Student: The target is an ASCH domain-containing protein from Pseudomonadota.

Target sequence: MADELGQLVLAGIKCATAGSVWSYESSGKGVPKPGDLSVVTDANDIPLCIIETVQVDVMPFSAVSEEFAATEGEGDGSLDYWRKVHVDFFTRECESSGRRFSQDMLLACERFRVVYPREAGTRTA

Starting nanobody, numbered sequentially: QVQLVESGGGLVQAGGSLRLSCAASGFDTSTKWMAWYRQAPGKEREWVAAISGDGGSTKYADSVKGRFTISRDNAKNTVYLQMNSLKPEDTAVYYCYVELSSEYWGQGTQVTVSA

Co-folded model of the target and the binder:
């Protein structure tokens, strides 16, 4: 779960994430922007690393590409896997707020890099 | 009560221009991403462009990049779509969109581009 995703980030396997524009706006923080710094934590809120947002693309769920799914690096890195897990995730998020999942919902597709600690976020041979 | 009202559609020849407007009411538009979608007969609805609440970020579908410009005037609670170099494949009903507690769509405005 959260521990697995944080380890993928540290290993340089996970280099992107997608969230709904609605969720970002509802939190009051807004959609990420290039240059933003964020702390990645484990399931117990223990800091693992700091990431820097490098690029953000806003697009509907239906427009997410194979290349972005691979950059996000979850499961086998495929678009089919990405769609399956993100339909489930966004359906639950929408239901908790009285909304319905839609292929048209806008996502913020964020690419990032690990900036601290220095050795984190690089794939090892 | 949330309302989105599109206007500015019409019939235009290929190569021409149109400017669509989406007048919004019932929410604070300055904090919300808003978007244009379009739907041609017999096709699925297609995203066209999106703009951040403060207007500082704009995004476009590849099919319209360089030809369409999304903008907003928050004093008037209005989002615009300037459409230049129009092609027959741009023929569609254009919808304004925002997501708050629910998805909100305008009624749509027809754009017809003749060859």
């Amino acid at each position: 779960m959260a521990d697995e995703l944080g380890q993928l980030v540290l290993a340089g396997i996970k280099c992107a994430t997608a969230g709904s524009v609605w969720s970002y706006e509802s939190s009051g923080k807004g959609v990420p922007k290039p240059g933003d710094l964020s702390v990645v934590t484990d399931a117990n809120d223990i800091p693992l690393c700091i990431i820097e947002t490098v690029q953000v693309d806003v697009m509907p769920f239906s427009a997410v590409s194979e290349e972005f799914a691979a950059t996000e690096g979850e499961g086998d890195g495929s678009l089919d896997y990405w769609r399956k897990v993100h339909v489930d995730f966004f359906t639950r998020e929408c239901e908790s707020s009285g909304r319905r999942f839609s292929q048209d919902m806008l996502l913020a597709c964020e690419r990032f890099r690990v900036v601290y600690p220095r050795e984190a976020g690089t794939r090892t041979a | 009560q949330v309302q989105l009202v599109e206007s500015g559609g019409g019939l235009v020849q290929a190569g021409g221009s149109l400017r669509l407007s989406c007048a919004a009411s019932g929410f604070d538009t300055s904090t919300k991403w808003m978007a244009w979608y379009r739907q041609a007969p017999g096709k699925e609805r297609e995203w066209v462009a999106a703009i951040s609440g403060d207007g500082g970020s704009t995004k476009y579908a590849d099919s319209v990049k360089g030809r369409f410009t999304i903008s907003r005037d928050n004093a008037k609670n209005t989002v615009y779509l300037q459409m230049n170099s129009l092609k027959p494949e741009d023929t569609a009903v254009y919808y304004c969109y925002v997501e708050l507690s629910s998805e909100y769509w305008g009624q749509g405005t027809q754009v017809t581009v003749s060859a």

Tutor: All the structures and effects here come from a computer model's assessment of the interface, and none is measured.

Student: What happens with T31F and W33F together in the binder's CDR1?

Tutor: The variant is predicted to bind far more weakly. In the starting design, binder T31 only grazes target E25, while W33 lies against target V21, V31 and V58 and hydrogen-bonds to E25 through its backbone. The model cannot place the variant reliably. A smaller ring may cover those valines poorly, or F31 may be too bulky, but the two effects cannot be separated.

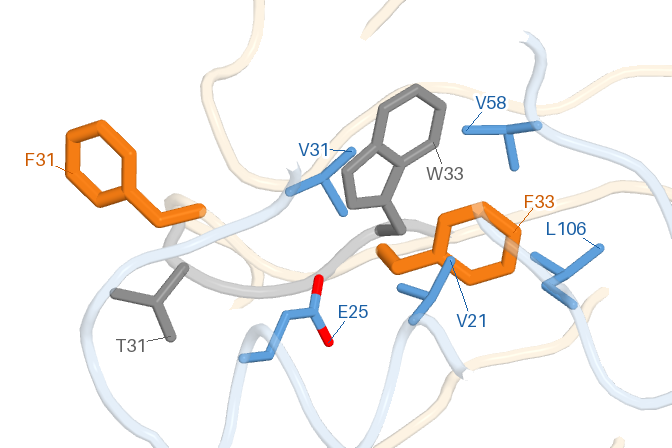
W33F and T31F laid onto the earlier pose near target V21, E25, V31 and V58, with old side chains gray, new ones orange and target residues blue. Dashes in these pictures mark polar contacts in a single prediction; the text goes by what most predictions agree on, which may be fewer bonds.

Student: What about E99N, in CDR3?

Tutor: It is predicted to boost binding greatly, and this variant becomes the parent. Binder E99 rests against target W22 and forms a salt bridge with target R99. Asparagine keeps the W22 contact and gives up the bridge, while the backbone hydrogen bond from binder L100 moves from W22 to target R99. The shorter side chain may let the loop settle more comfortably.

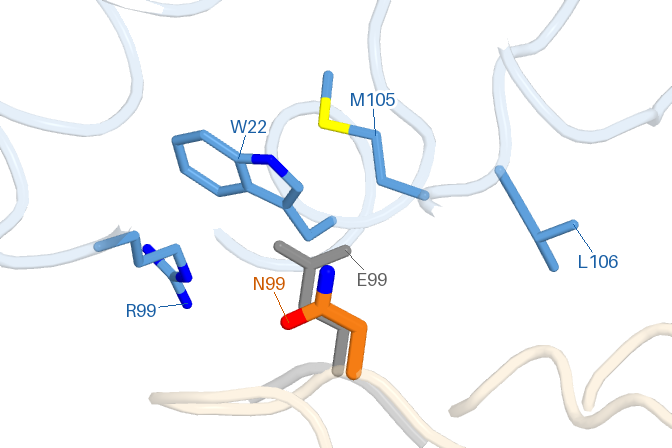
E99N beside target W22, R99, M105 and L106.

Student: How do D54E and K59A in CDR2 fare?

Tutor: By the model, that variant is less likely to bind, so the parent stays. Binder position 54 has no lasting target contact with either residue. Binder K59 hydrogen-bonds to the backbone of target V56, forms a salt bridge with target D57 and lies along D57 and V58. Alanine retains only the V58 contact, and binder Y97 also loses target L106. Removing so much side chain at 59 is the likelier cause, though it is not isolated.

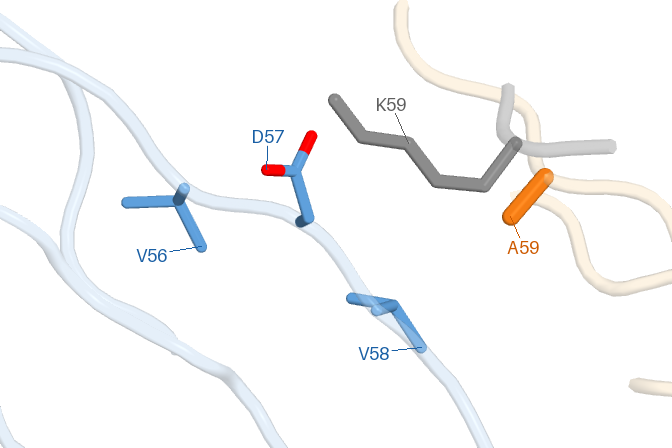
K59A beside target V56, D57 and V58.

Student: And L100V with E103R, both in CDR3?

Tutor: The pair is predicted to be highly damaging. In the parent, the backbone of binder L100 hydrogen-bonds to target R99, and binder E103 hydrogen-bonds to target S102. The variant has no dependable pose to compare. Valine branches next to the backbone and could distort the loop, while arginine reverses the charge at 103. Either could be responsible.

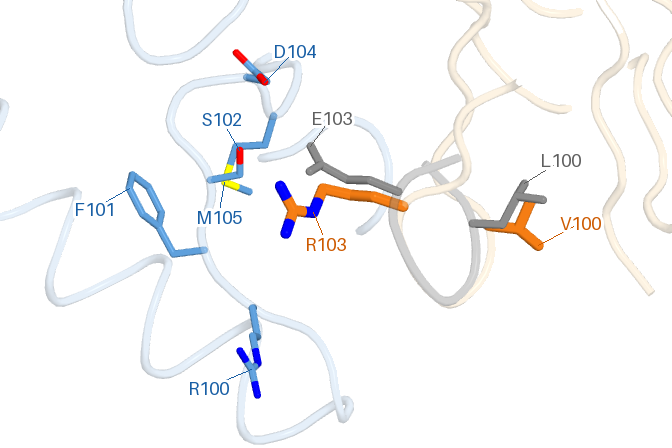
E103R and L100V near target R100, F101, S102 and D104.

Student: What does Y97V do on its own?

Tutor: It is predicted to diminish binding sharply. Binder Y97, at the base of CDR3, sits against target L106, and with valine the model finds no convincing arrangement of the complex. Valine is hydrophobic too, but much shorter, so the ring's reach and broad surface probably matter.

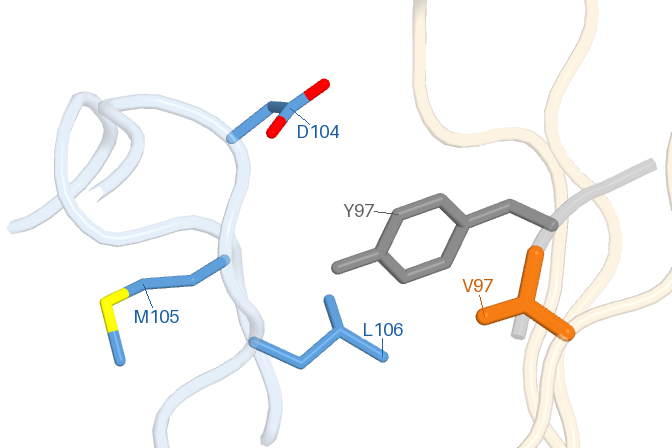
Y97V near target D104, M105 and L106.

Student: Suppose A35I in CDR1 is combined with S101N in CDR3.

Tutor: The model makes that variant much less likely to bind, and leaves its pose uncertain. In the parent, binder A35 just brushes target L106, and binder S101 lightly meets target G98 and R99. Isoleucine might crowd a spot with little spare room, but a cost from the asparagine cannot be excluded.

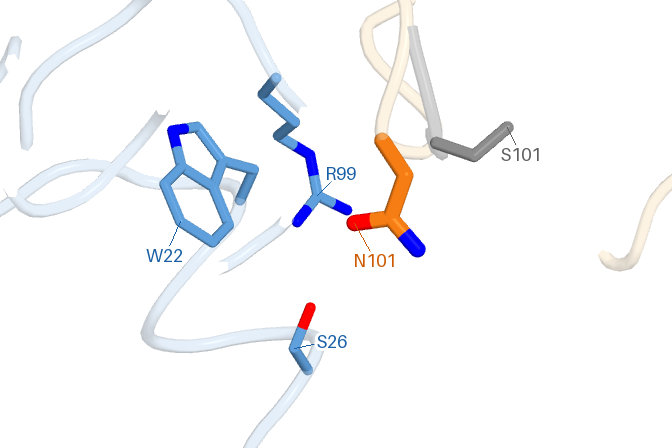
S101N laid onto the earlier pose near target W22, S26 and R99.

Student: What if D54E is paired with E103Y?

Tutor: Much weaker binding is predicted, again without a trustworthy pose. Binder D54 has no stable partner on the target, whereas E103 hydrogen-bonds to target S102. Tyrosine replaces that carboxylate with a large neutral ring. I suspect position 103, since the earlier variant carrying D54E still has a defined pose, but neither substitution is alone here.

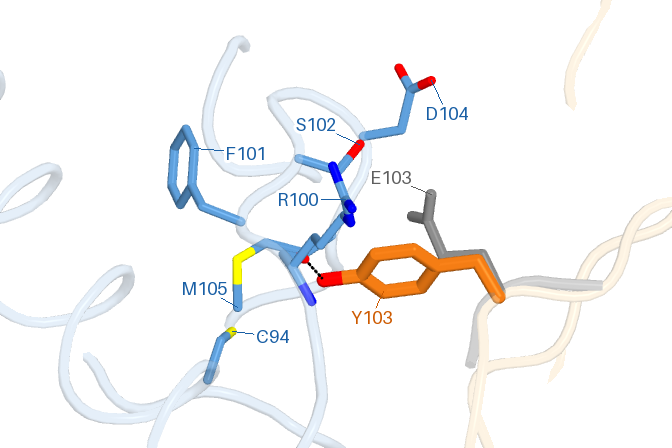
E103Y near target R100, F101, S102 and D104.

Student: How about S101D?

Tutor: This one is predicted to bind more tightly, and it becomes the parent, carrying E99N along. Like serine, the aspartate makes only glancing contact with target G98 and R99, so the contacts do not explain the gain. A negative charge near the arginine could provide attraction without forming a steady salt bridge.

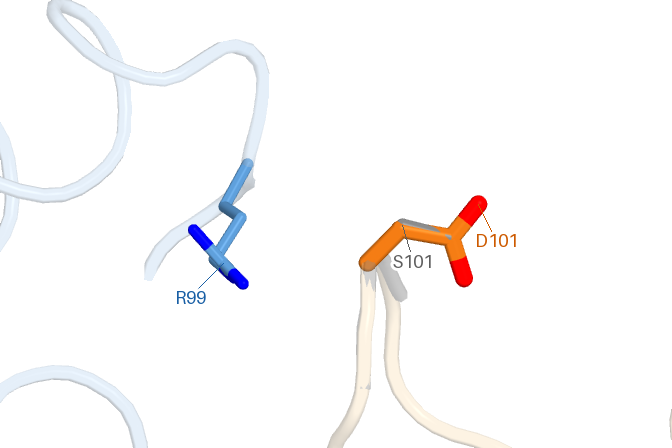
S101D near target R99.

Student: Back in CDR2, what comes of S57D with K59M?

Tutor: Together they are predicted to be advantageous, and both pass into the new parent. Binder S57 has no regular target contact, but aspartate there forms a salt bridge with target K33. At binder position 59, methionine gives up lysine's hydrogen bond to the target V56 backbone and its salt bridge with target D57, yet lies against target D57 and V58. Unlike alanine, it is long enough to cover that stretch of strand. The gain could come from the new bridge, the methionine or both.

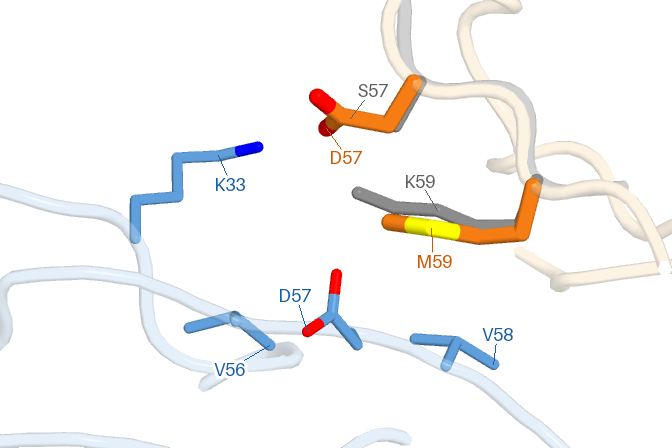
K59M and S57D with target K33, V56, D57 and V58.

Student: What is the effect of T31E?

Tutor: It is predicted to be tolerated, with no real gain, so the parent keeps threonine. Either residue only skims target E25. Even a like charge makes little difference, which suggests that binder position 31 sits at the rim of the interface.

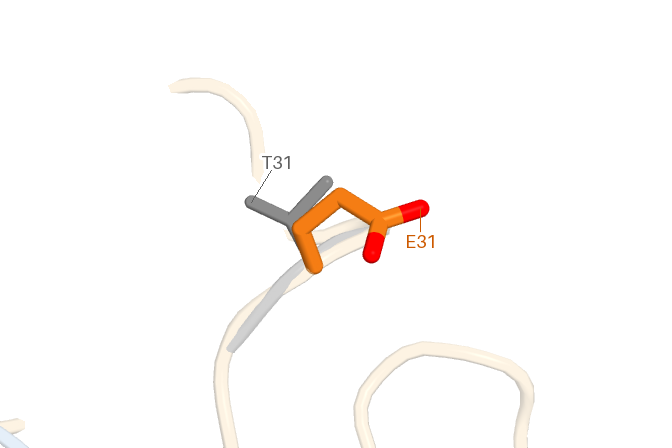
T31E, with no target residue close enough to be drawn.

Student: And E103P?

Tutor: A large drop in binding is predicted. Proline loses the hydrogen bond from binder E103 to target S102 and only brushes target R100 and S102. Binder N99 also comes away from target W22. Proline removes the carboxylate and constrains the backbone, so the disturbance may spread along CDR3.

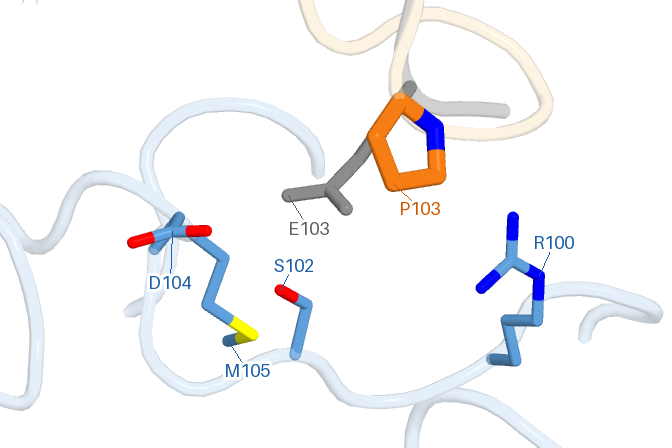
E103P near target R100, S102 and D104.

Student: What does lengthening the binder's aspartate with D101E do?

Tutor: Predicted binding is about the same, and D101 stays. Both acids make only light contact with target R99. That fits the idea that charge matters more than exact length at this position.

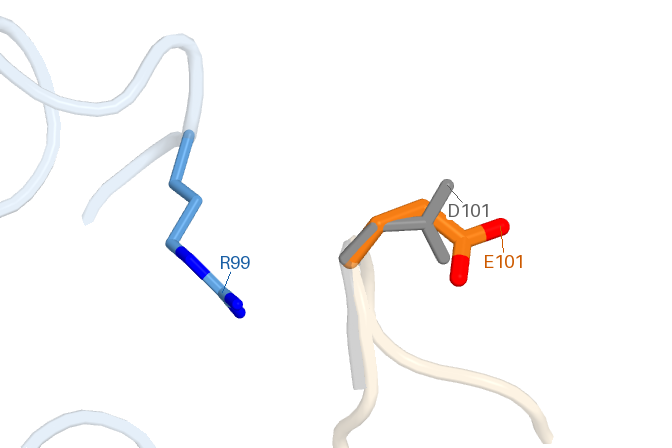
D101E near target R99.

Student: What about removing that side chain with D101G?

Tutor: The variant is predicted to bind more weakly. Glycine grazes target W22 and R99, and neighboring binder L100 loses its backbone hydrogen bond to target R99. Loss of the negative charge, perhaps with a floppier loop, would account for it. Both acids do better here than this neutral residue.

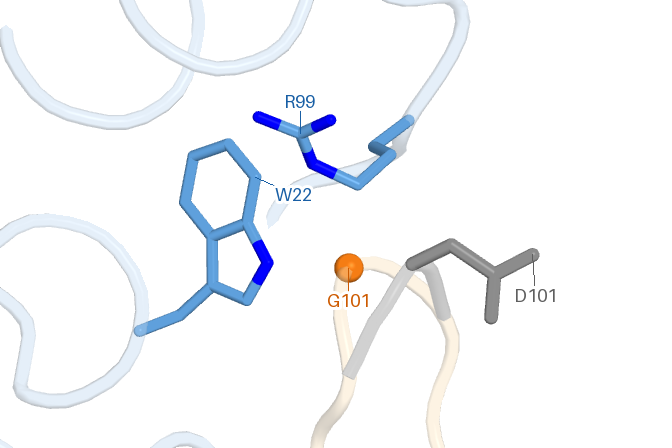
D101G near target W22 and R99.

Student: How does N99D compare with the parent?

Tutor: It is about as likely to bind, by the model, so asparagine is retained. Aspartate keeps the contact with target W22 and adds a salt bridge to target R99, while binder Y37 gains contact with target P60. The additions bring no net benefit. Since this acid is tolerated, the trouble with the original glutamate was probably its length more than its charge.

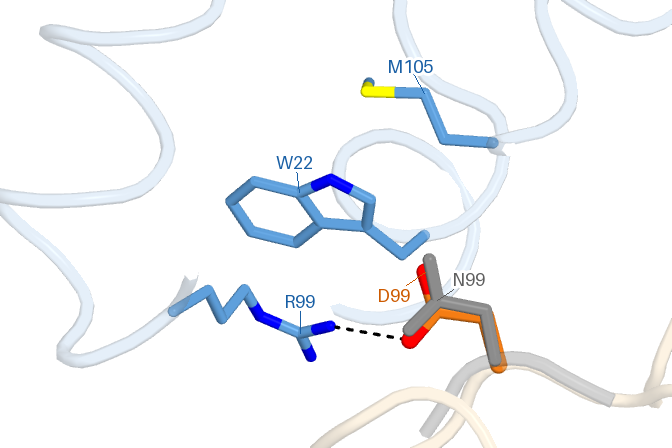
N99D beside target W22, R99 and M105.

Student: What happens with E103D?

Tutor: It is predicted to diminish binding. Aspartate still hydrogen-bonds to target S102, but its charge sits close to that of target D104. Binder Y97 trades target L106 for contact with D104 and a hydrogen bond to its backbone, binder N99 loses target W22, and binder Y37 picks up target P60. Glutamate's extra length may let it reach S102 while avoiding repulsion and leaving CDR3 seated.

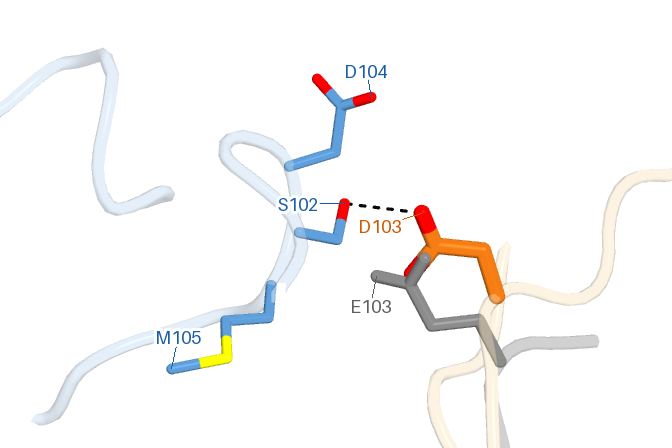
E103D near target S102, D104 and M105.

Student: In CDR1, what does K32V do?

Tutor: The model rates it far less likely to bind. Binder K32 only just reaches target E25, whereas valine presses against it, so closer contact accompanies a poorer result. Lysine may offer a loose attraction to that acid, or help shape CDR1, in a way valine cannot.

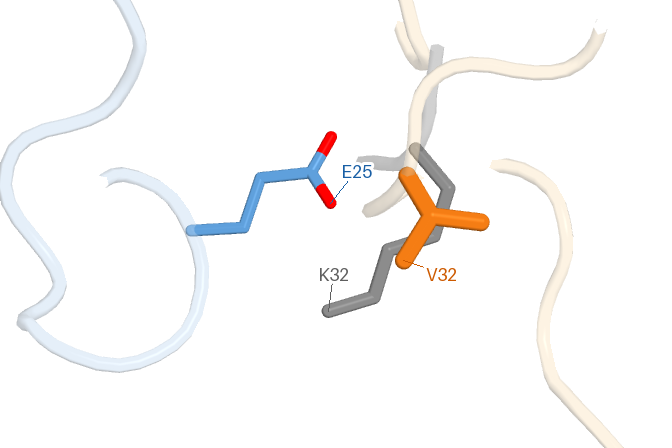
K32V beside target E25.

Student: And N99S together with S102G in CDR3?

Tutor: That pair is predicted to be damaging. Serine at binder position 99 hydrogen-bonds to target R99 but no longer rests on target W22. Binder position 102 skims the same arginine before and after. Meanwhile, binder E103 leaves target S102 for a salt bridge with target R99. The new polar links may not repay the lost contacts, or glycine may loosen the loop, and neither substitution can be singled out.

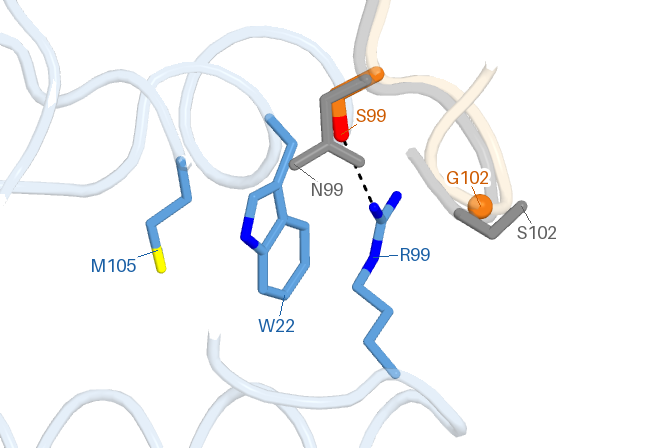
N99S and S102G near target W22, R99 and M105.

Student: What about reversing a charge with K32E?

Tutor: Binding is predicted to be far weaker. In place of lysine's light contact with target E25, glutamate forms a salt bridge with target R99, and the interface rearranges. Binder W33 exchanges its backbone hydrogen bond to E25 for side-chain contacts with it. Binder W47 loses target M59, and binder Y97 leaves target L106 and hydrogen-bonds to the target D104 backbone. The new bridge seems to come at the expense of hydrophobic contacts, and both replacements point to a role for the lysine.

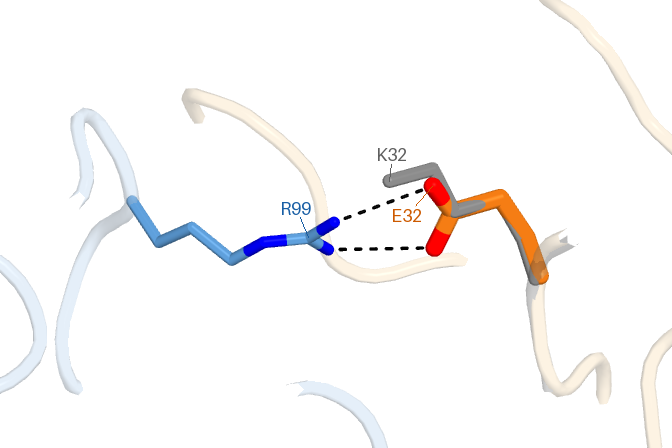
K32E near target R99, with the old binder laid onto the new pose.

Student: What does A35G do?

Tutor: It is predicted to be tolerated but brings no advantage, so alanine stays. The faint contact between binder A35 and target L106 disappears with glycine, which suggests that the methyl group contributes little.

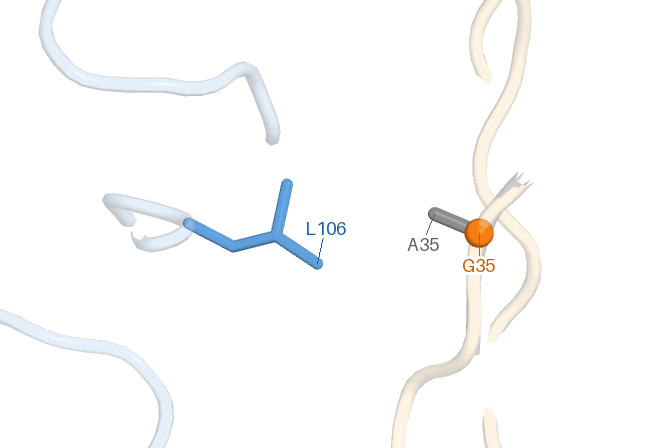
A35G near target L106.

Student: Which design comes out best overall?

Tutor: The parent carrying S57D, K59M, E99N and S101D. It is predicted to bind far more tightly than the starting design, and the model is confident of its interface.

Its sequence is: QVQLVESGGGLVQAGGSLRLSCAASGFDTSTKWMAWYRQAPGKEREWVAAISGDGGDTMYADSVKGRFTISRDNAKNTVYLQMNSLKPEDTAVYYCYVNLDSEYWGQGTQVTVSA

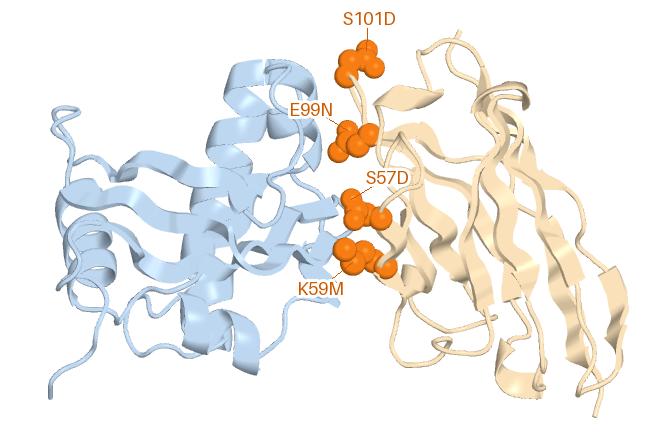
The whole final complex, with the target pale blue, the binder pale orange and the side chains that differ from the start as orange spheres.

Student: So what does this target want from a binder?

Tutor: The predictions favor large side chains over its hydrophobic patches. Binder W33 covers target V21, V31 and V58, W47 meets target M59 and P60, and Y97 meets target L106. Binder Y37, R45 and W105 gather around target D104, with R45 supplying a salt bridge. Of these, only Y97 is varied alone, so the others' importance is inferred mainly from their contacts.

In CDR3, the model prefers asparagine or aspartate at 99 against target W22, an acid at 101 near target R99, and glutamate at 103 to reach target S102. The backbone of binder L100 also holds target R99. In CDR2, it favors aspartate at 57, facing target K33, together with methionine at 59 along the target's strand. In CDR1, it favors lysine at 32, while 31 accepts threonine or glutamate and 35 accepts alanine or glycine.

The predictions argue against shrinking binder Y97, replacing K32 or E103, and stripping the acid from 101. They also caution against counting on a salt bridge for its own sake, since an added one can be neutral, or accompany a loss when hydrophobic contacts give way.